A nanobody against a phage head-tail connector protein

A methionine on one of the target's helices lay in the middle of the binding site, with aromatic and aliphatic side chains of the starting nanobody gathered around it. The target was the phage gp6-like head-tail connector protein from Desulfosporosinus. Every structure here was predicted, and every effect reflects a computed assessment of the interface, with nothing measured.

Target sequence: MGLLTPQEAADMLRLPDPADYPQLNILLPFVEDFIKTATGHDWASDLTIDPTAKMLAATLAVRWFDDPAQMGNIPGNDIGVKSLIGQLHAKALGMLVV

Starting nanobody: EVQLVESGGGLVQAGGSLRLSCVASGIPVSKLDLAWYRQPPGNERDWVATIARSFISYADSVKGRFTVSRDNAKNTLYLQMNSLEPEDTATYYCWDLLRRIWGQGTLVTVSS

Folding the sequences together gives this model.
Amino acid sequence: MGLLTPQEAADMLRLPDPADYPQLNILLPFVEDFIKTATGHDWASDLTIDPTAKMLAATLAVRWFDDPAQMGNIPGNDIGVKSLIGQLHAKALGMLVV
Amino acid sequence: EVQLVESGGGLVQAGGSLRLSCVASGIPVSKLDLAWYRQPPGNERDWVATIARSFISYADSVKGRFTVSRDNAKNTLYLQMNSLEPEDTATYYCWDLLRRIWGQGTLVTVSS
């Protein structure tokens, strides 16, 4: 279910129980949709979750949980996140059948 | 202020092994979510592996050959690289996911 489960996100964020943090119900789908839009493929729908997609989702969830005002924003100098997006975009292009 | 310093790079023949270190300062490594990236000559930095609290993940190209680990006593993140191939040649960087801090890098050259 999705790129990150609520429990996985809670572990990353050091939260004791994801059920006590309903903001995850908004954050995690937002992260999933952002990655789909940014890379051109619905990574959450794959039978086996791509590890690069999972890494990007974890990174964004950690950052945007701490700073919700920045949801949807990738700083221009964020080489690490931009590299992940670029790798996933290239993979998505390779999936297309001409 | 968190600082990351990589070391352990060098020249190694294909099929060989090498262990890289990323020494953290300013905060215990146990409280950091860290990743290894690599930048092949003339190319962009590519993600290699991540170790966060209960989450460890690897890029497909290194899965089964590379292992990340932490040594809390030395405040150090390791990348154990086995079965090295010429395409693994790159400068390897340690990256803090939350703070977006990079180390200075350590060069690994794999000769055939």

Residues are numbered sequentially along each chain, without an antibody numbering scheme. The methionine was target M55, touched by binder W47, T50, F55 and L97. Target arginines R14 and R63 lay near CDR2 and CDR3 respectively, while the nanobody's framework covered target I79 and G80. Each step made one change to the baseline, the best design up to that point.

The first step was R100I in CDR3. Binder R100 had rested against target R63, bringing like charges together. The modelled interface improved, and I100 joined the baseline. The isoleucine still lay against R63 and also reached target P75 and D78, although binder W95 lost touch with R63 and a salt bridge from binder D60 to target K91 disappeared. The gain probably came from removing repulsion while keeping a hydrocarbon surface against the arginine's stem.

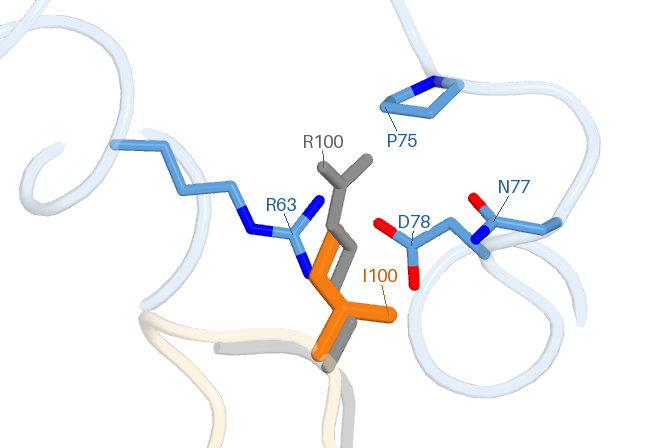
R100I beside target R63, P75, N77 and D78, with the old side chain gray, the new one orange and the target's residues blue. Throughout, dashed lines are the polar contacts of just the one model drawn; some don't hold up in repeat predictions, and the text doesn't count them.

L98Y, also in CDR3, replaced a leucine that touched target V62. The modelled interaction got much weaker, and L98 stayed. The variant had no reliable placement on the target, so its contacts could not be read. A rigid ring may have been too bulky for the space beside the valine.

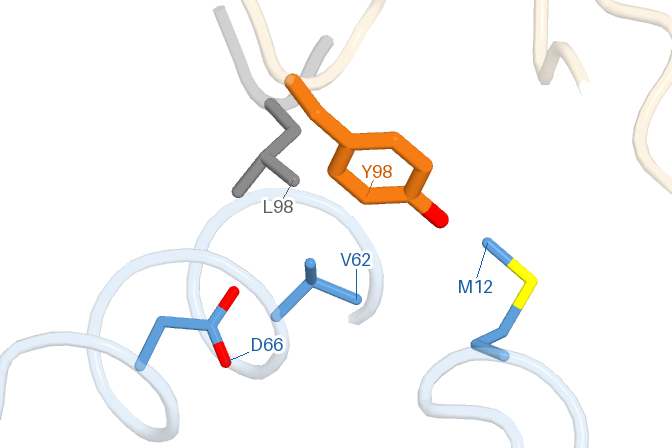
L98Y with target M12, V62 and D66.

In CDR2, F55Y added a hydroxyl to a phenylalanine lying against target M12 and K54. This was predicted to be very harmful, and the baseline was unchanged. The binding position became uncertain. Perhaps the ring's tip had no room for a hydroxyl, or no partner to compensate it for leaving water.

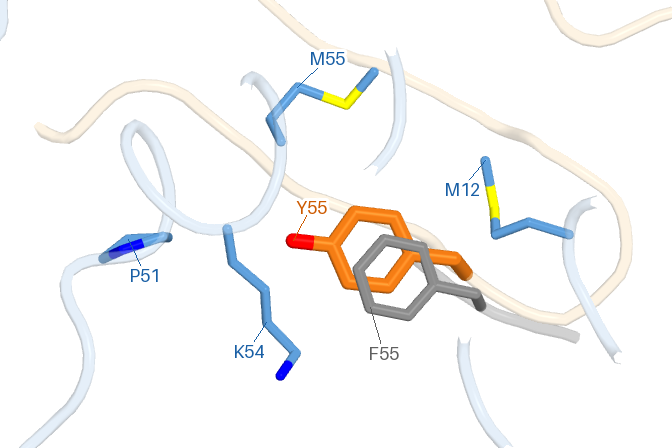
F55Y with target M12, P51, K54 and M55.

L98F returned to the leucine beside target V62. The modelled interface deteriorated sharply, with no dependable pose, and the change was dropped. Since phenylalanine fared like tyrosine, the ring they share seemed a likelier cause than tyrosine's hydroxyl.

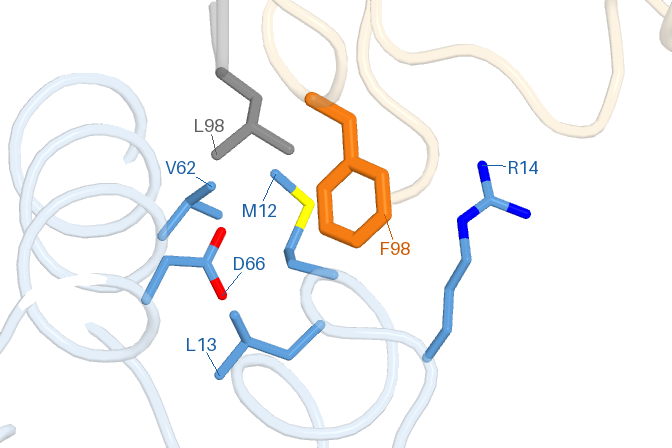
L98F with target M12, L13, R14, V62 and D66.

K31E reversed a charge in CDR1, where the lysine's backbone had hydrogen-bonded to target R14. The modelled interaction became far weaker, so K31 remained. No convincing complex emerged, and the contacts did not explain why: glutamate has the same backbone groups, and its charge might have been expected to suit an arginine.

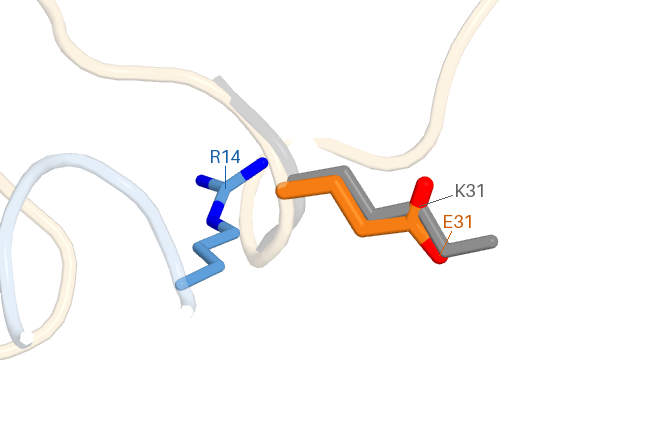
K31E, overlaid on the earlier design's pose, with target R14.

L97A shortened a CDR3 leucine that sat against target T59 and V62 and hydrogen-bonded through its backbone to target R63. It was predicted to be highly harmful and was discarded. The model could no longer place the nanobody with confidence. Alanine can make the same backbone bond, so the lost hydrophobic bulk was the likelier problem.

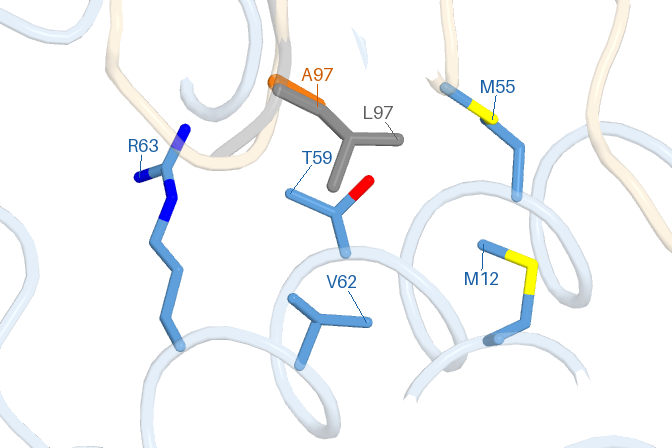
L97A with target M12, M55, T59, V62 and R63.

Next came Y58K, at a CDR2 tyrosine that only grazed target P51. The modelled interface deteriorated badly, and the tyrosine was kept. The pose was unreliable, which so faint a contact could not explain. The ring may have supported the nanobody's own structure.

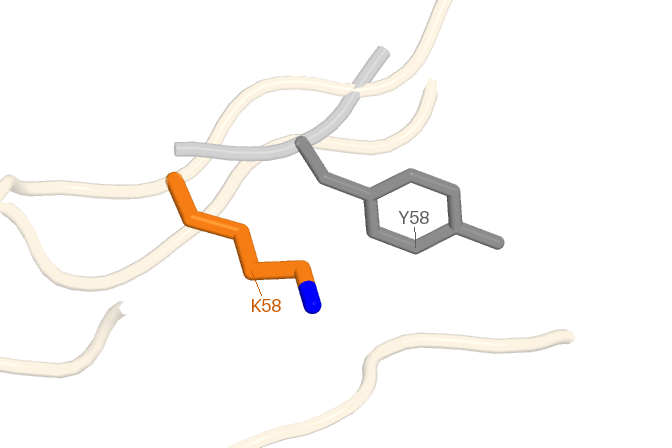
Y58K, with no target residue close enough to be drawn.

A52G removed the methyl group with which this CDR2 alanine touched target M12. The modelled interaction weakened greatly, and A52 stayed. The variant found no secure position. Glycine both leaves a gap and makes the backbone more flexible, and either could have unsettled the loop.

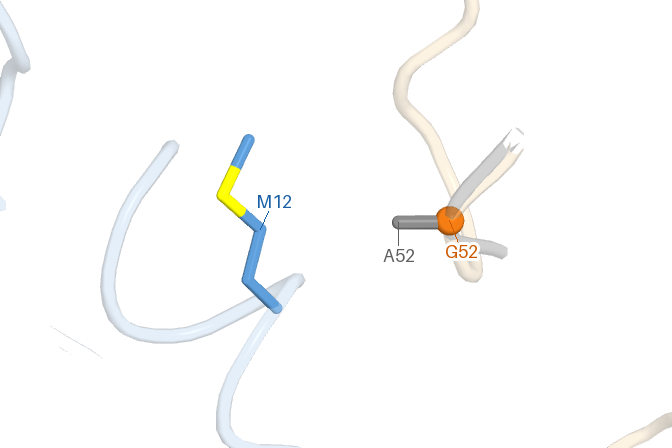
A52G with target M12.

W95S exchanged a CDR3 tryptophan, which lay across target T59 and G80, for a small polar residue. The change was predicted to be severely harmful and was not kept. No trustworthy pose remained. A glycine lets a flat ring come close to the target's backbone, and serine presumably left that surface uncovered.

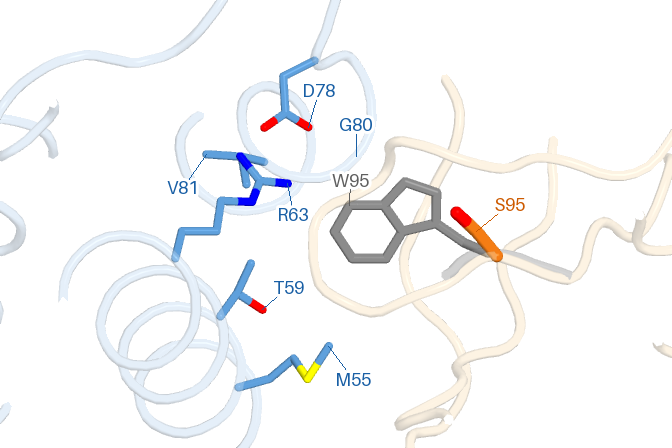
W95S, overlaid on the earlier design's pose, with target M55, T59, R63, D78, G80 and V81.

T50P altered a CDR2 threonine in contact with target M55. The modelled interface deteriorated greatly, leaving the baseline as it was. The docking was uncertain. Proline lacks a backbone NH and restricts the chain's shape, so it may have distorted the strand that faced the methionine.

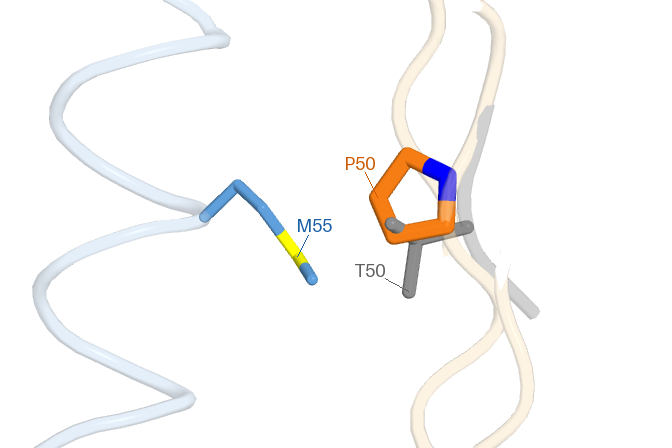
T50P, overlaid on the earlier design's pose, with target M55.

D33I replaced a CDR1 aspartate that formed a salt bridge with target R14. The modelled interaction got much weaker, and the aspartate was retained. There was no credible pose to inspect. A branched, nonpolar side chain may have fitted poorly here, giving up a polar contact while offering no other.

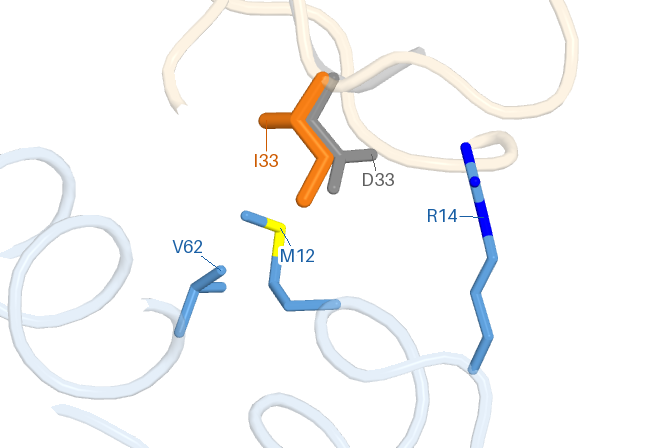
D33I, overlaid on the earlier design's pose, with target M12, R14 and V62.

S57Y enlarged a CDR2 serine that just brushed target P51. The modelled interface improved greatly, and Y57 entered the baseline. The tyrosine settled against target K54, while binder F55 left that lysine and came to lie on target E8 and D11. Aromatic rings suit the long hydrocarbon stem of lysine, and the new ring probably widened the interface both directly and by repositioning its neighbour.

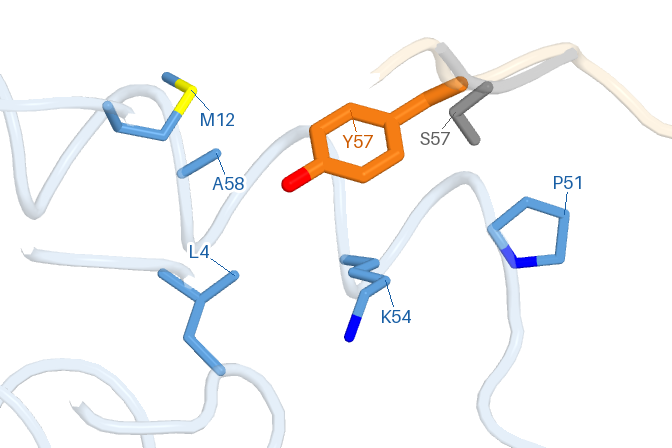
S57Y with target L4, M12, P51, K54 and A58.

F55K put a positive charge in place of the phenylalanine now touching target E8 and D11. It was predicted to be very harmful, so F55 stayed. Despite the apparent match with those acids, no confident arrangement was found. Together with F55Y, this suggested that the position depended on the fit of a plain nonpolar ring.

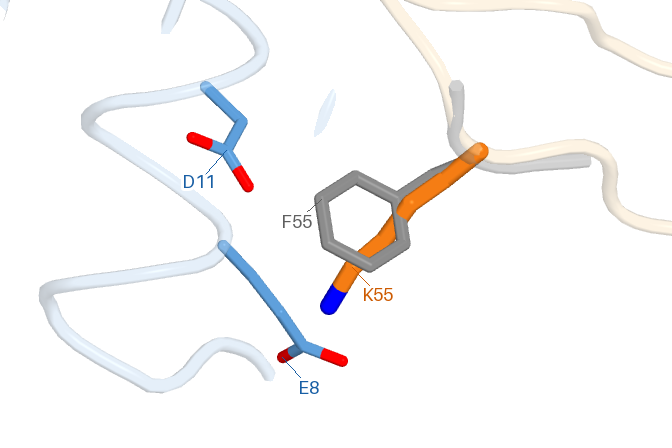
F55K, overlaid on the earlier design's pose, with target E8 and D11.

W95L substituted leucine for the tryptophan, which in this baseline touched target M55 and G80. The modelled interaction became far weaker, and the change was set aside. As with serine, the pose was in doubt. Being hydrophobic was apparently not enough without the breadth and flatness of the indole ring.

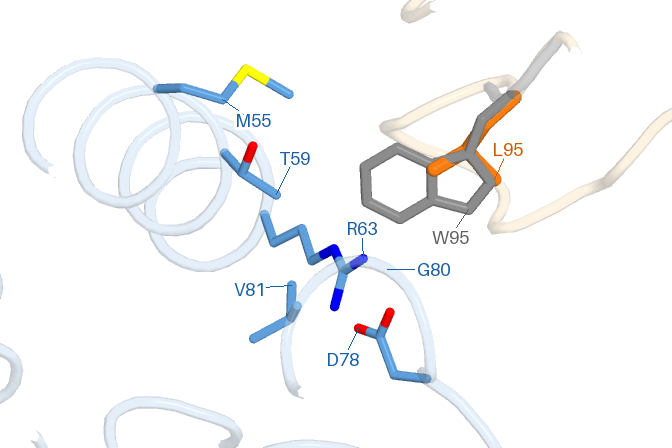
W95L, overlaid on the earlier design's pose, with target M55, T59, R63, D78, G80 and V81.

D33R reversed the charge of the aspartate paired with target R14. This was predicted to be helpful, and R33 was carried forward. The arginine hydrogen-bonded to the backbone of target M12 and lay against M12 and V62. Nearby, binder A52 reached target D11, and binder L98 lost contact with target R63. Binder R53 now bonded to D11 through its own backbone, gained a bond to the backbone of target L15, and no longer held its charge near R14. The old salt bridge was therefore dispensable. Arginine probably compensated with reach and hydrogen-bond donors, which isoleucine had lacked.

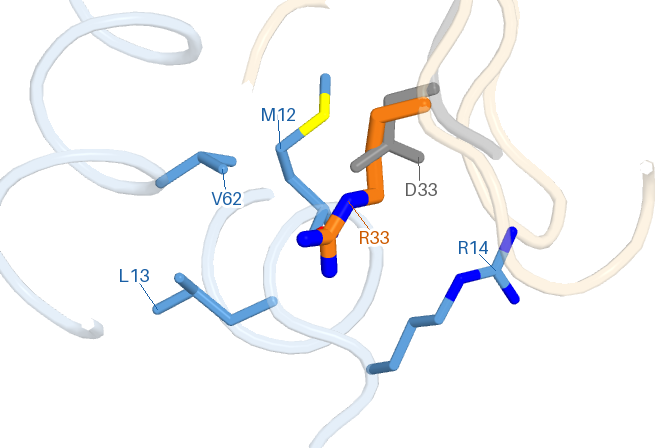
D33R with target M12, L13, R14 and V62.

L32G removed a CDR1 side chain from a residue in only faint contact with target R14. The modelled interface deteriorated, and L32 was retained. The glycine made no persistent contact with the target, and binder A52 lost its hold on target D11. That indirect loss suggested the leucine helped keep the neighbouring loops in shape.

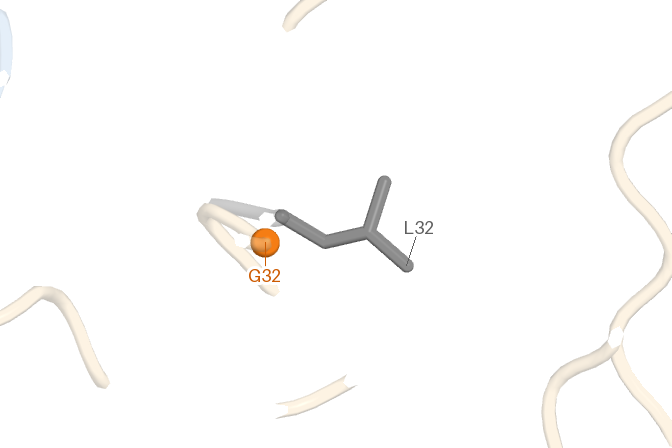
L32G, with no target residue near enough to be drawn.

L98Q made a polar substitution for the CDR3 leucine, by then touching target V62 and D66. The modelled interaction got stronger, and Q98 joined the baseline. Glutamine kept the contact with V62 and hydrogen-bonded to D66. Binder R33 gained a bond to the backbone of target L13, while binder L97 lost contact with target M55. A slender, flexible side chain with a polar tip seemed to suit this boundary between a valine and an acid, where the aromatic rings had not.

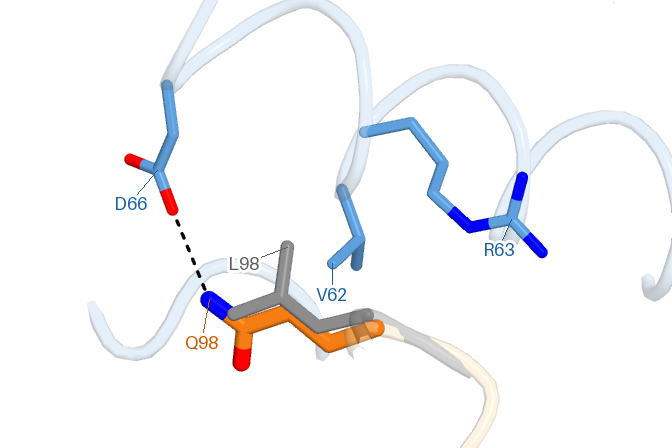
L98Q with target V62, R63 and D66.

The best design overall carried R100I, S57Y, D33R and L98Q. Its modelled interface was far better than the starting one, and its pose was predicted with confidence.

Final nanobody: EVQLVESGGGLVQAGGSLRLSCVASGIPVSKLRLAWYRQPPGNERDWVATIARSFIYYADSVKGRFTVSRDNAKNTLYLQMNSLEPEDTATYYCWDLQRIIWGQGTLVTVSS

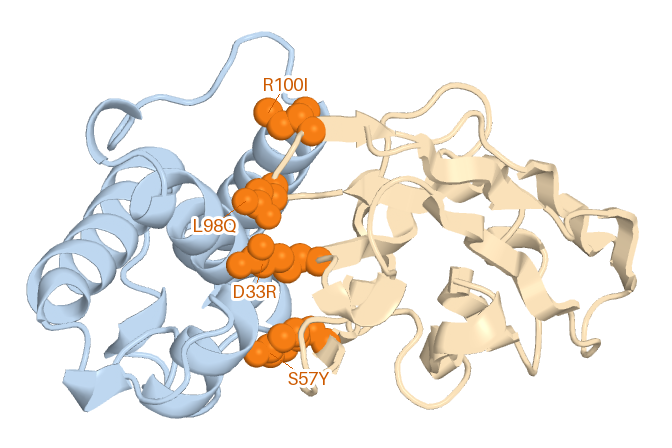
The whole final complex, with the target pale blue, the binder pale orange and side chains that differ from the start as orange spheres.

The predictions favor a binder that covers target M55, T59, V62 and G80 with closely fitting side chains: tryptophan at binder position 95, leucine at 97 and threonine at 50. Framework residues Y37, R45, W47 and W102 extended that coverage toward target P51, I79, S83 and L84, though none was varied. Along target E8, D11, M12 and K54, the preferred binder residues were alanine at 52, phenylalanine at 55 and tyrosine at 57, with R53 and S54 supplying polar bonds to D11.

Around this core, the predictions favor a long hydrogen-bond donor at binder position 33 for the backbone of target M12 and L13, a flexible amide at 98 for target D66, and an uncharged, hydrophobic residue at 100 against target R63. They argue against rings at binder 98, smaller residues at 52, 95 or 97, proline at 50, isoleucine at 33, and tyrosine or lysine at 55. They also favor keeping binder K31, L32 and Y58, despite their modest contacts. Charge pairing alone was a poor guide: K31E and F55K looked complementary yet were predicted to be very harmful, while R33 was favored even though it ended up near target R14.